A tryptophan, set between a proline and a glutamate where a loop runs into a strand, is the most distinctive residue of this site on a putative bacterial endonuclease. The binder is a 126-residue nanobody, numbered sequentially along its chain rather than by an antibody scheme. All structures are models, and every effect on binding is an estimate that no experiment has tested.

The target sequence is: MEKYYVYLLVSLMDNSWYIGYTSNLDERIIQHNSGRTITTSKKMPWEILYYEVSFTKQDAIAREKYLKSGMGRRYLKNRLKNQLDF

The starting nanobody is: EVQLVESGGGLVQAGDSLRLSCTASGRDFIIAFSAWFRQAPGKEREFVSVIEWSDGSADYADSVRGRFSISADSAKNTVYLQMNSLKPEDTAVYYCAVLVQRPRGVPRPSGLRRHWGQGTQVTVSS

Predicted structure:
């Protein structure tokens, strides 16, 4: 059964968030932390804070959209309060 | 488990230099990045500097660029912060952080995870 990960990264540099989805979480986190890409180069390194697993691509895409929303952001801040307060 | 021991803080005059050290110990970890943060009384913790251990690439907050230098000694599992031309606004508790990978086959969450030291006080009097 194929797994799809919806994940949250936080930048060590400015505490900004990145939310994405992938079928290979370890490889994607390495990509965010290994290259000099235009979008991520000034915000490396990225720490993983949270991920969810879906078993369909459509559910992962829908969940990613929700977590990127204002309501989704509030949900994540509440859920991860103890991690974020350090 | 990773344990961090910080040292080198103290009371100095404006214009002085200090060198902070942070030594990592434990088992089942590979250091990918090390960073320094600082927290002044009543303020949020802020980023100071980061170094990637694989190639020595470093970056700095704008407020310290040109005055502070980060380096790593892989033989000693130690990261340093050389702080030159210190100013009263540099007064803070300085925290070491390391981002570690887990060895292959360890049942741990994916990705890089941050571990913190206890902090060392730096006070710069005018």
């Amino acid at each position: 059964m194929e797994k799809y990960y919806v994940y949250l990264l936080v930048s060590l540099m400015d505490n900004s968030w990145y939310i994405g989805y992938t079928s290979n979480l370890d490889e994607r986190i390495i990509q965010h932390n290994s290259g000099r890409t235009i979008t991520t180069s000034k915000k490396m390194p990225w720490e993983i804070l949270y991920y969810e697993v879906s078993f369909t691509k459509q559910d992962a895409i829908a969940r990613e959209k929700y977590l990127k929303s204002g309501m989704g952001r509030r949900y994540l801040k509440n859920r991860l309060k103890n991690q974020l307060d350090f | 488990e990773v344990q961090l021991v910080e040292s080198g803080g103290g009371l100095v005059q404006a214009g002085d230099s200090l060198r902070l050290s942070c030594t990592a110990s434990g088992r089942d970890f590979i250091i990918a990045f090390s960073a320094w943060f600082r927290q002044a009384p009543g303020k949020e913790r802020e980023f100071v500097s980061v170094i990637e251990w694989s190639d020595g690439s470093a970056d700095y907050a704008d407020s310290v660029r040109g005055r502070f230098s980060i380096s790593a000694d892989s033989a000693k599992n130690t990261v340093y912060l050389q702080m030159n031309s210190l100013k009263p606004e540099d007064t803070a508790v300085y925290y070491c952080a390391v981002l570690v990978q887990r060895p292959r086959g360890v049942p741990r969450p994916s990705g890089l995870r941050r571990h913190w030291g206890q902090g060392t006080q730096v006070t710069v009097s005018s």

Around that tryptophan, the target's W46, the binder's CDR1 and CDR2 cover the target's M13, M44 and P45, while its framework meets L12, M13 and F86. CDR3 stretches from the target's L12 and E47 to the helix bearing L25, D26 and N33. Each variant mutates the working design, the best nanobody so far, and is judged against it.

The first variant pairs L99V with R113P in CDR3. The binder's L99 rests against the target's L12 and P45, while R113 only grazes E47, I48 and Q83. Placed in the working design, the pair unfavorably shifts predicted binding and is set aside. The model cannot place this variant reliably. Valine may fall short of the hydrophobic patch, or proline may distort the loop.

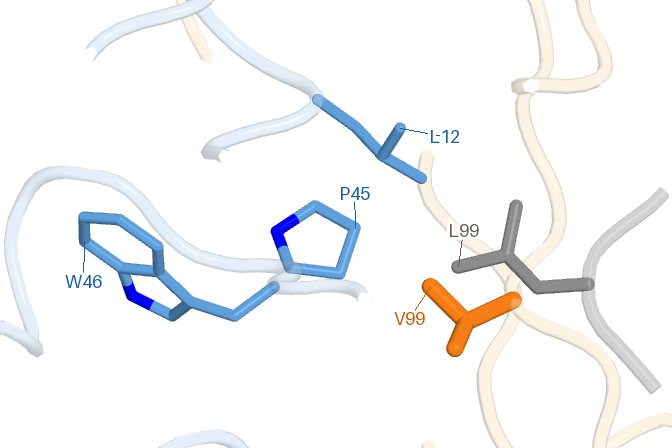
L99V is shown near the target's L12, P45 and W46, with the old side chain gray, the new one orange and target residues blue. The close-ups each come from a single predicted structure, whose polar contacts are dashed; the text follows the consensus of the predictions, so the two can differ.

L112S replaces a CDR3 leucine that lies against the target's N33. It seems to diminish predicted affinity and is not kept. No dependable pose emerges, but serine plausibly covers too little of the surface that leucine fills.

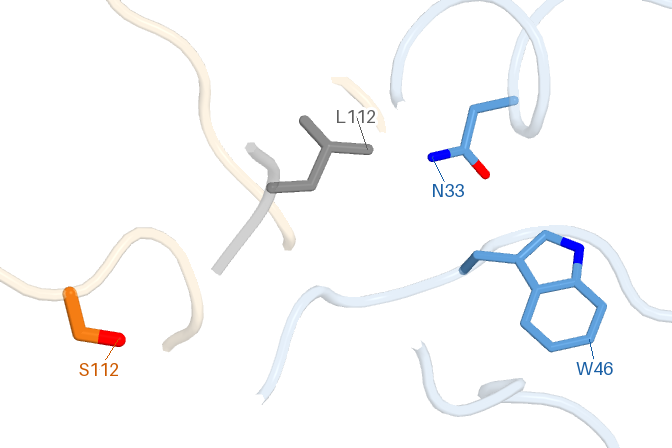
L112S is overlaid on the earlier pose, beside the target's N33 and W46.

F33V and S110V come together. The binder's F33, in CDR1, covers the target's M44 and P45, and S110, in CDR3, touches L25 and hydrogen-bonds to D26. In the models, the pair appears to compromise binding and is dropped. The new contacts are uncertain. An aromatic ring and a hydroxyl disappear at once, and either loss could matter.

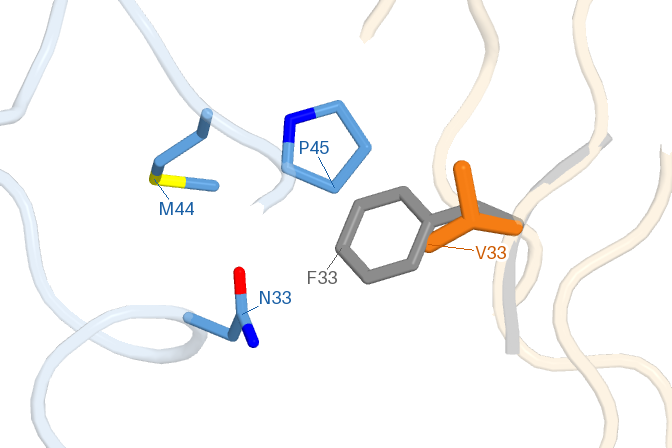
F33V is overlaid on the earlier pose, near the target's N33, M44 and P45.

S110Y changes only that serine, the partner of the target's L25 and D26. It leaves predicted binding about where it was, so the working design stands. Tyrosine leans on D26 without the hydrogen bond, suggesting that this bond is dispensable or that the ring compensates for it.

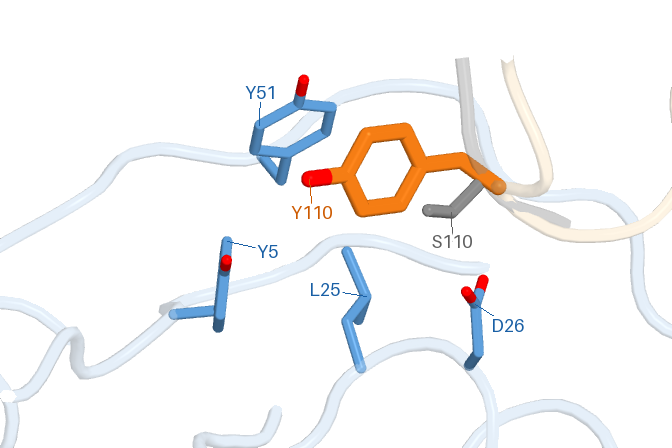
S110Y is shown with the target's Y5, L25, D26 and Y51.

E52L and L112G alter a CDR2 glutamate that brushes the target's N33 and M44 and the leucine that sits against N33. Together they seem to diminish computed affinity, and neither is retained. The pose is unresolved. Removing the leucine side chain may be enough to explain this, as with serine, though E52L could contribute.

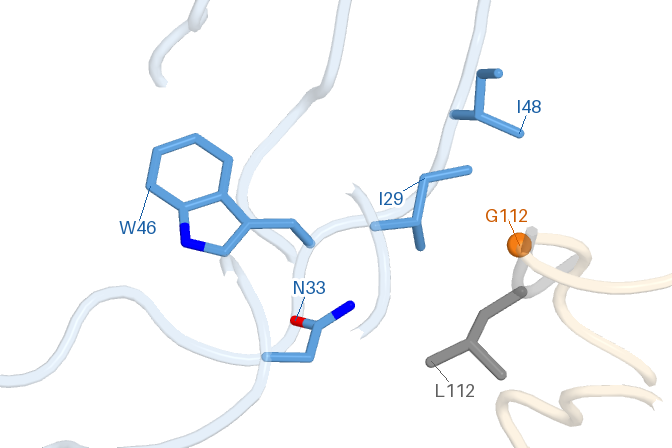
L112G is shown with the target's I29, N33, W46 and I48.

L112I swaps the same leucine, beside the target's N33, for its isomer. In the predictions it appears to compromise binding, and leucine stays. Again no trustworthy pose results. Since isoleucine is equally large and hydrophobic but branches next to the backbone, shape probably matters here.

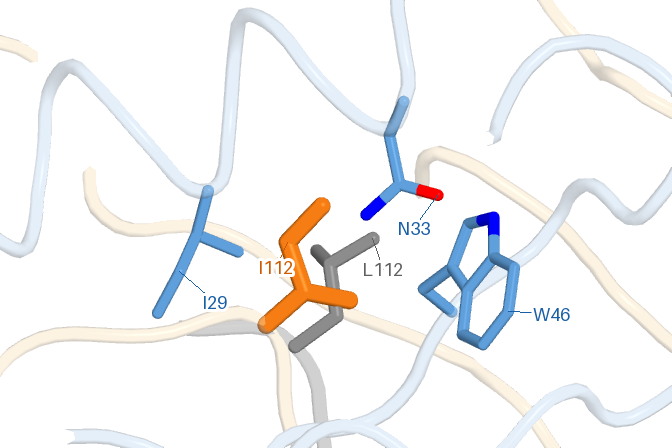
L112I is shown near the target's I29, N33 and W46.

R113E reverses the charge of a binder residue in only light contact with the target's E47, I48 and Q83. It unfavorably shifts modeled binding and is discarded. The complex is too uncertain to read, but a new carboxylate near the target's E47 could well be repelled.

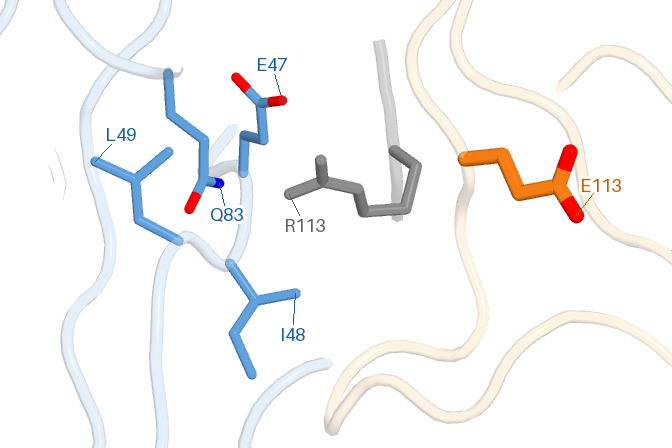
R113E is overlaid on the earlier pose, by the target's E47, I48, L49 and Q83.

F33L and G111A change the ring over the target's M44 and P45 and a CDR3 glycine that skims D26, I29 and I48. The pair seems to diminish predicted affinity and is left behind. No settled pose is available. Leucine may cover the target's proline less well than a flat ring, or alanine may crowd the loop.

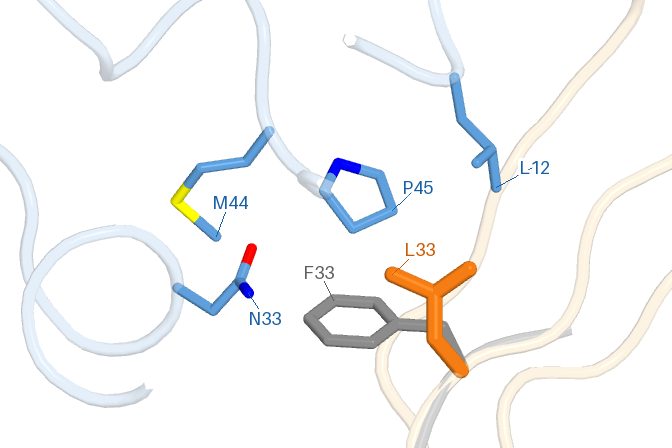
F33L is overlaid on the earlier pose, among the target's L12, N33, M44 and P45.

D59K and P109L replace a CDR2 aspartate lying against the target's M13 and a CDR3 proline with no lasting contact. In the models, the pair appears to boost binding, and it becomes the working design. The nanobody settles into a different position. K59 keeps the M13 contact and hydrogen-bonds to the backbone of the target's S41, K42 and M44, while L109 meets Y5, L25 and Y51. The binder's S110 loses its bond to D26.

Lysine's amine suits exposed backbone carbonyls, to which an aspartate cannot donate, and leucine suits a hydrophobic, aromatic patch. Both plausibly help, but their shares are unknown.

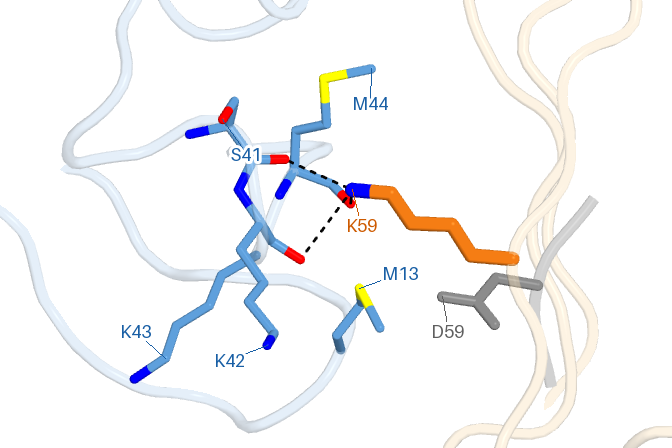
D59K is shown with the target's M13, S41, K42, K43 and M44.

R108P replaces a CDR3 arginine that scarcely reaches the target's D26. It favorably shifts predicted binding and is carried forward. The proline nestles among the target's L25, I29, I48 and Y51. Nearby, the binder's P107 gains a backbone hydrogen bond to Y51, and L109 and S110 gain backbone bonds to D26, though L109 leaves L25. Proline probably both fills a nonpolar hollow and holds the loop in a shape that presents its backbone to the target.

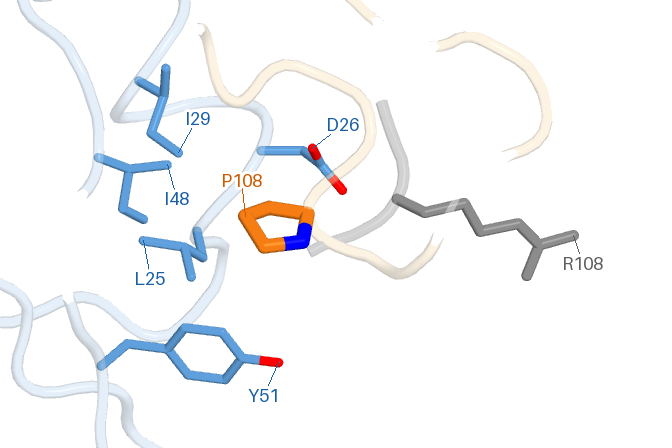
R108P is shown among the target's L25, D26, I29, I48 and Y51.

S110R acts on a serine that now hydrogen-bonds to the side chain and backbone of the target's D26 and touches I29 and I30. It seems to diminish predicted affinity, so serine remains. The arginine finds no stable partner. The binder's P108 also loses I29, L109 loses its bond to D26, and L112 loses its backbone pairing with I48. In this arrangement of the loop, the serine apparently occupies a snug spot that arginine cannot take over.

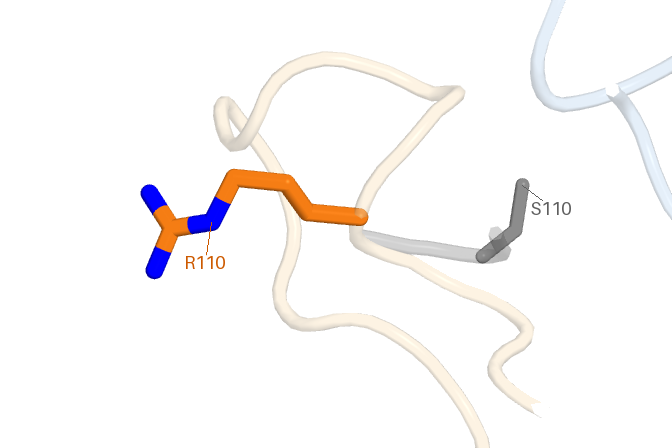
S110R is shown with the old binder laid onto the new pose and no target residue close enough to draw.

R113Y and R114Q change adjacent CDR3 arginines. R113 skirts the target's E47, I48 and Q83, whereas R114 touches L12, hydrogen-bonds to N15, and holds E47 through a salt bridge and a backbone hydrogen bond. In the predictions, the pair appears to compromise binding severely and is rejected. No credible pose remains. The missing salt bridge is a likely cause, although this variant cannot separate the mutations.

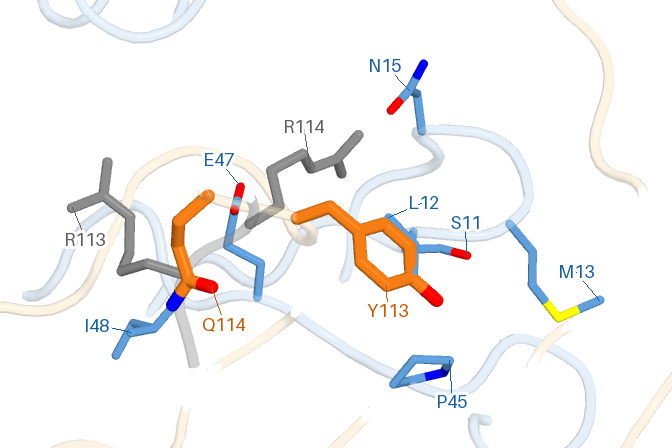
R113Y and R114Q are overlaid on the earlier pose, near the target's L12, N15, E47 and I48.

R104G, L109I and L112H arrive together in CDR3. R104 has no persistent contact, L109 bonds through its backbone to the target's D26, and L112 pairs backbone to backbone with I48. The trio favorably shifts computed binding and becomes the working design. G104 stays free of the target, and I109 lies against I48 and Y51. H112 keeps the backbone pairing, touches I29 and I30, and hydrogen-bonds to D26. In exchange, the binder's P107 loses its bond to Y51, and P108 leaves I29 and I48.

Histidine offers a flat face for the isoleucines and a polar nitrogen for the aspartate, a combination that serine, glycine and isoleucine lack. That may explain the gain, but none of these mutations is tested alone.

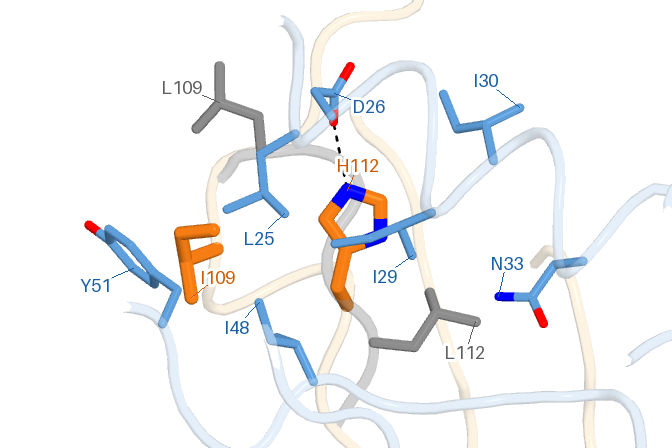
L109I and L112H are shown with the target's D26, I29, I30, I48 and Y51.

I109T puts a smaller, more polar residue in place of the isoleucine against the target's I48 and Y51. It seems to leave predicted affinity roughly intact, and isoleucine is retained. Threonine makes no consistent contact, so this hydrophobic packing probably contributes little.

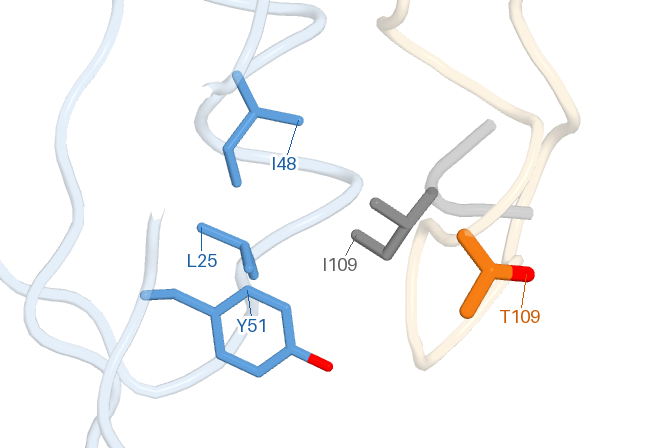
I109T is shown near the target's L25, I48 and Y51.

K59W and R113L replace the lysine that touches the target's M13 and bonds to the backbone of S41, K42 and M44, along with the arginine at the fringe of E47, I48 and Q83. In the models, the pair appears to compromise binding badly and is not adopted. Its placement is unreliable. Tryptophan cannot reproduce the amine's spread of hydrogen bonds, but the loss of arginine may count too.

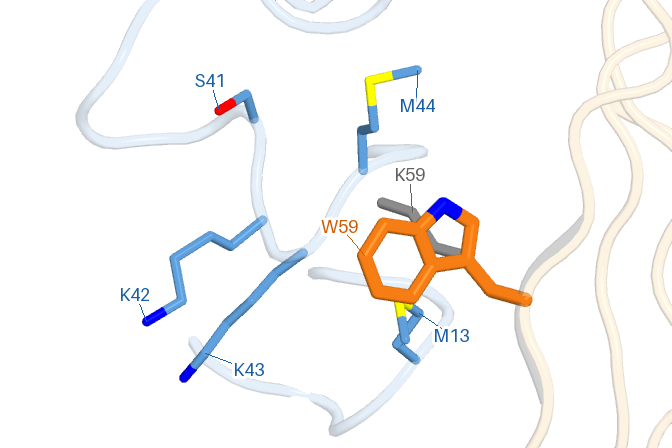
K59W is overlaid on the earlier pose, by the target's M13, S41, K42, K43 and M44.

V50Y and K59L both fall in CDR2, where V50 sits against the target's P45 and K59 engages M13 and the backbone of S41, K42 and M44. They shift predicted binding sharply for the worse, and the working design is unchanged. The model finds no convincing pose. Leucine has no side-chain donor, and tyrosine may be too bulky beside the target's P45, so either could be responsible.

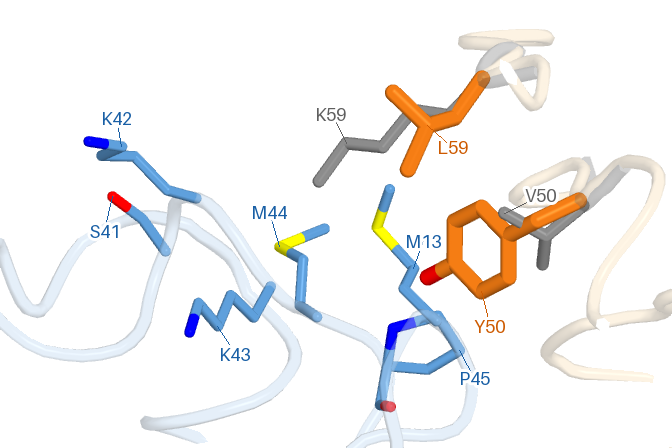
V50Y and K59L are overlaid on the earlier pose, along the target's M13 and S41 to P45.

R114Q, on its own, replaces the arginine that touches the target's L12 and forms a salt bridge and backbone hydrogen bond with E47. It seems to diminish computed affinity greatly and is declined. The pose cannot be established. Glutamine is polar but shorter and uncharged, which points to the charge and reach of arginine as what E47 needs.

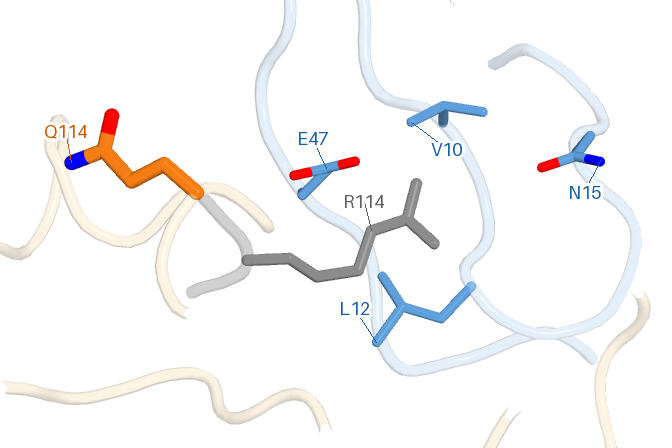
R114Q is overlaid on the earlier pose, near the target's V10, L12, N15 and E47.

R113W joins R114Q, replacing both the arginine that grazes the target's E47, I48 and Q83 and the one anchored at L12 and E47. In the predictions, the pair appears to compromise binding heavily, and both arginines stay. No reliable complex forms in the model. R114Q alone causes a large drop, so all that can be said of tryptophan is that it provides no rescue.

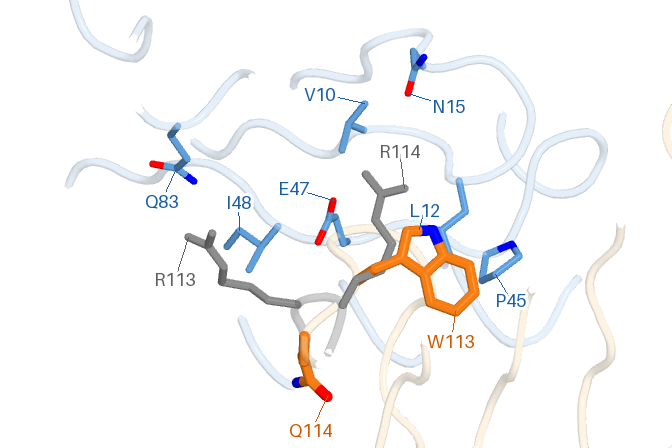
R113W and R114Q are overlaid on the earlier pose, near the target's L12, E47, I48 and Q83.

S110R is tried again in the current working design, where the serine no longer holds any regular contact with the target. It favorably shifts predicted binding and is kept. R110 lies along the target's D26, forming a salt bridge and a backbone hydrogen bond with it. The binder's P108 gains contact with Y5 and Y51 and a backbone pairing with D26.

The same mutation previously displaced a well-connected serine. Since R104G, L109I and L112H, the loop apparently sits differently, leaving little to lose at this position and bringing the aspartate within arginine's reach.

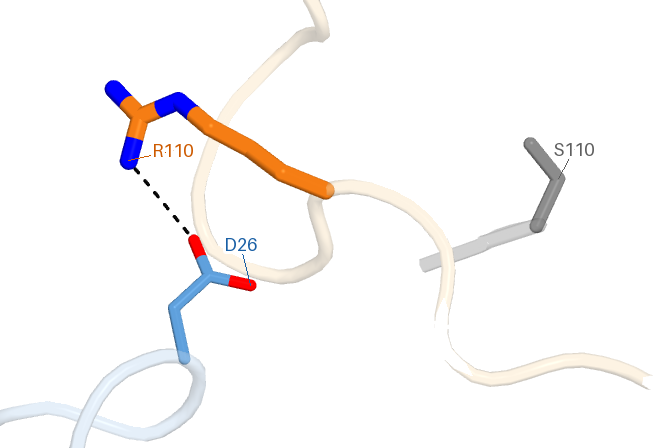
S110R is shown with the target's D26, with the old binder laid onto the new pose.

This variant is the best design overall, differing from the start by D59K, R104G, R108P, P109I, S110R and L112H. Its predicted binding is far better than the starting nanobody's, and its interface is modeled with confidence.

Its sequence is: EVQLVESGGGLVQAGDSLRLSCTASGRDFIIAFSAWFRQAPGKEREFVSVIEWSDGSAKYADSVRGRFSISADSAKNTVYLQMNSLKPEDTAVYYCAVLVQRPGGVPPIRGHRRHWGQGTQVTVSS

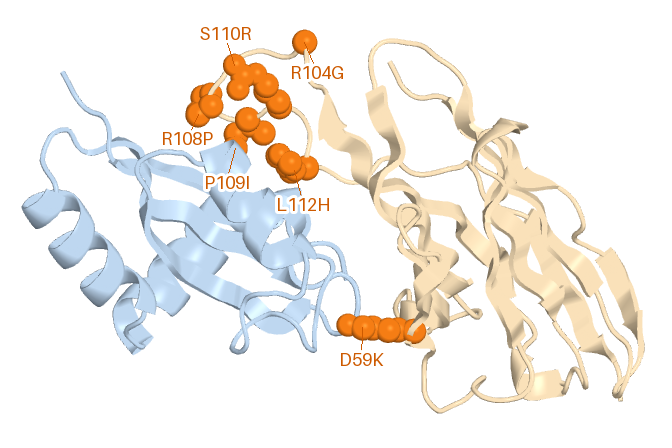
The final complex is shown with the target pale blue, the binder pale orange and the side chains that differ from the start as orange spheres.

For this target, the predictions favor positive charge at two acidic residues, with nonpolar packing between them. The target's E47 calls for arginine at binder position 114, where glutamine alone is very costly. Arginine is also the safest choice at 113, where it ends up touching I48 and bonding to its backbone. The target's D26 favors arginine at 110, provided the loop can present it, and accepts a hydrogen bond from histidine at 112. Proline at 108 suits the patch around the target's Y51, while 109 tolerates either isoleucine or threonine.

Elsewhere, the models favor lysine at binder position 59 for the backbone of the target's S41, K42 and M44, and keeping F33, V50 and L99, which start out around P45. The evidence for these comes only from combined mutations. They argue against an acid at 113, an uncharged residue at 114, small or beta-branched residues at 112, and assuming that a CDR3 mutation will behave the same way once its neighbors have changed.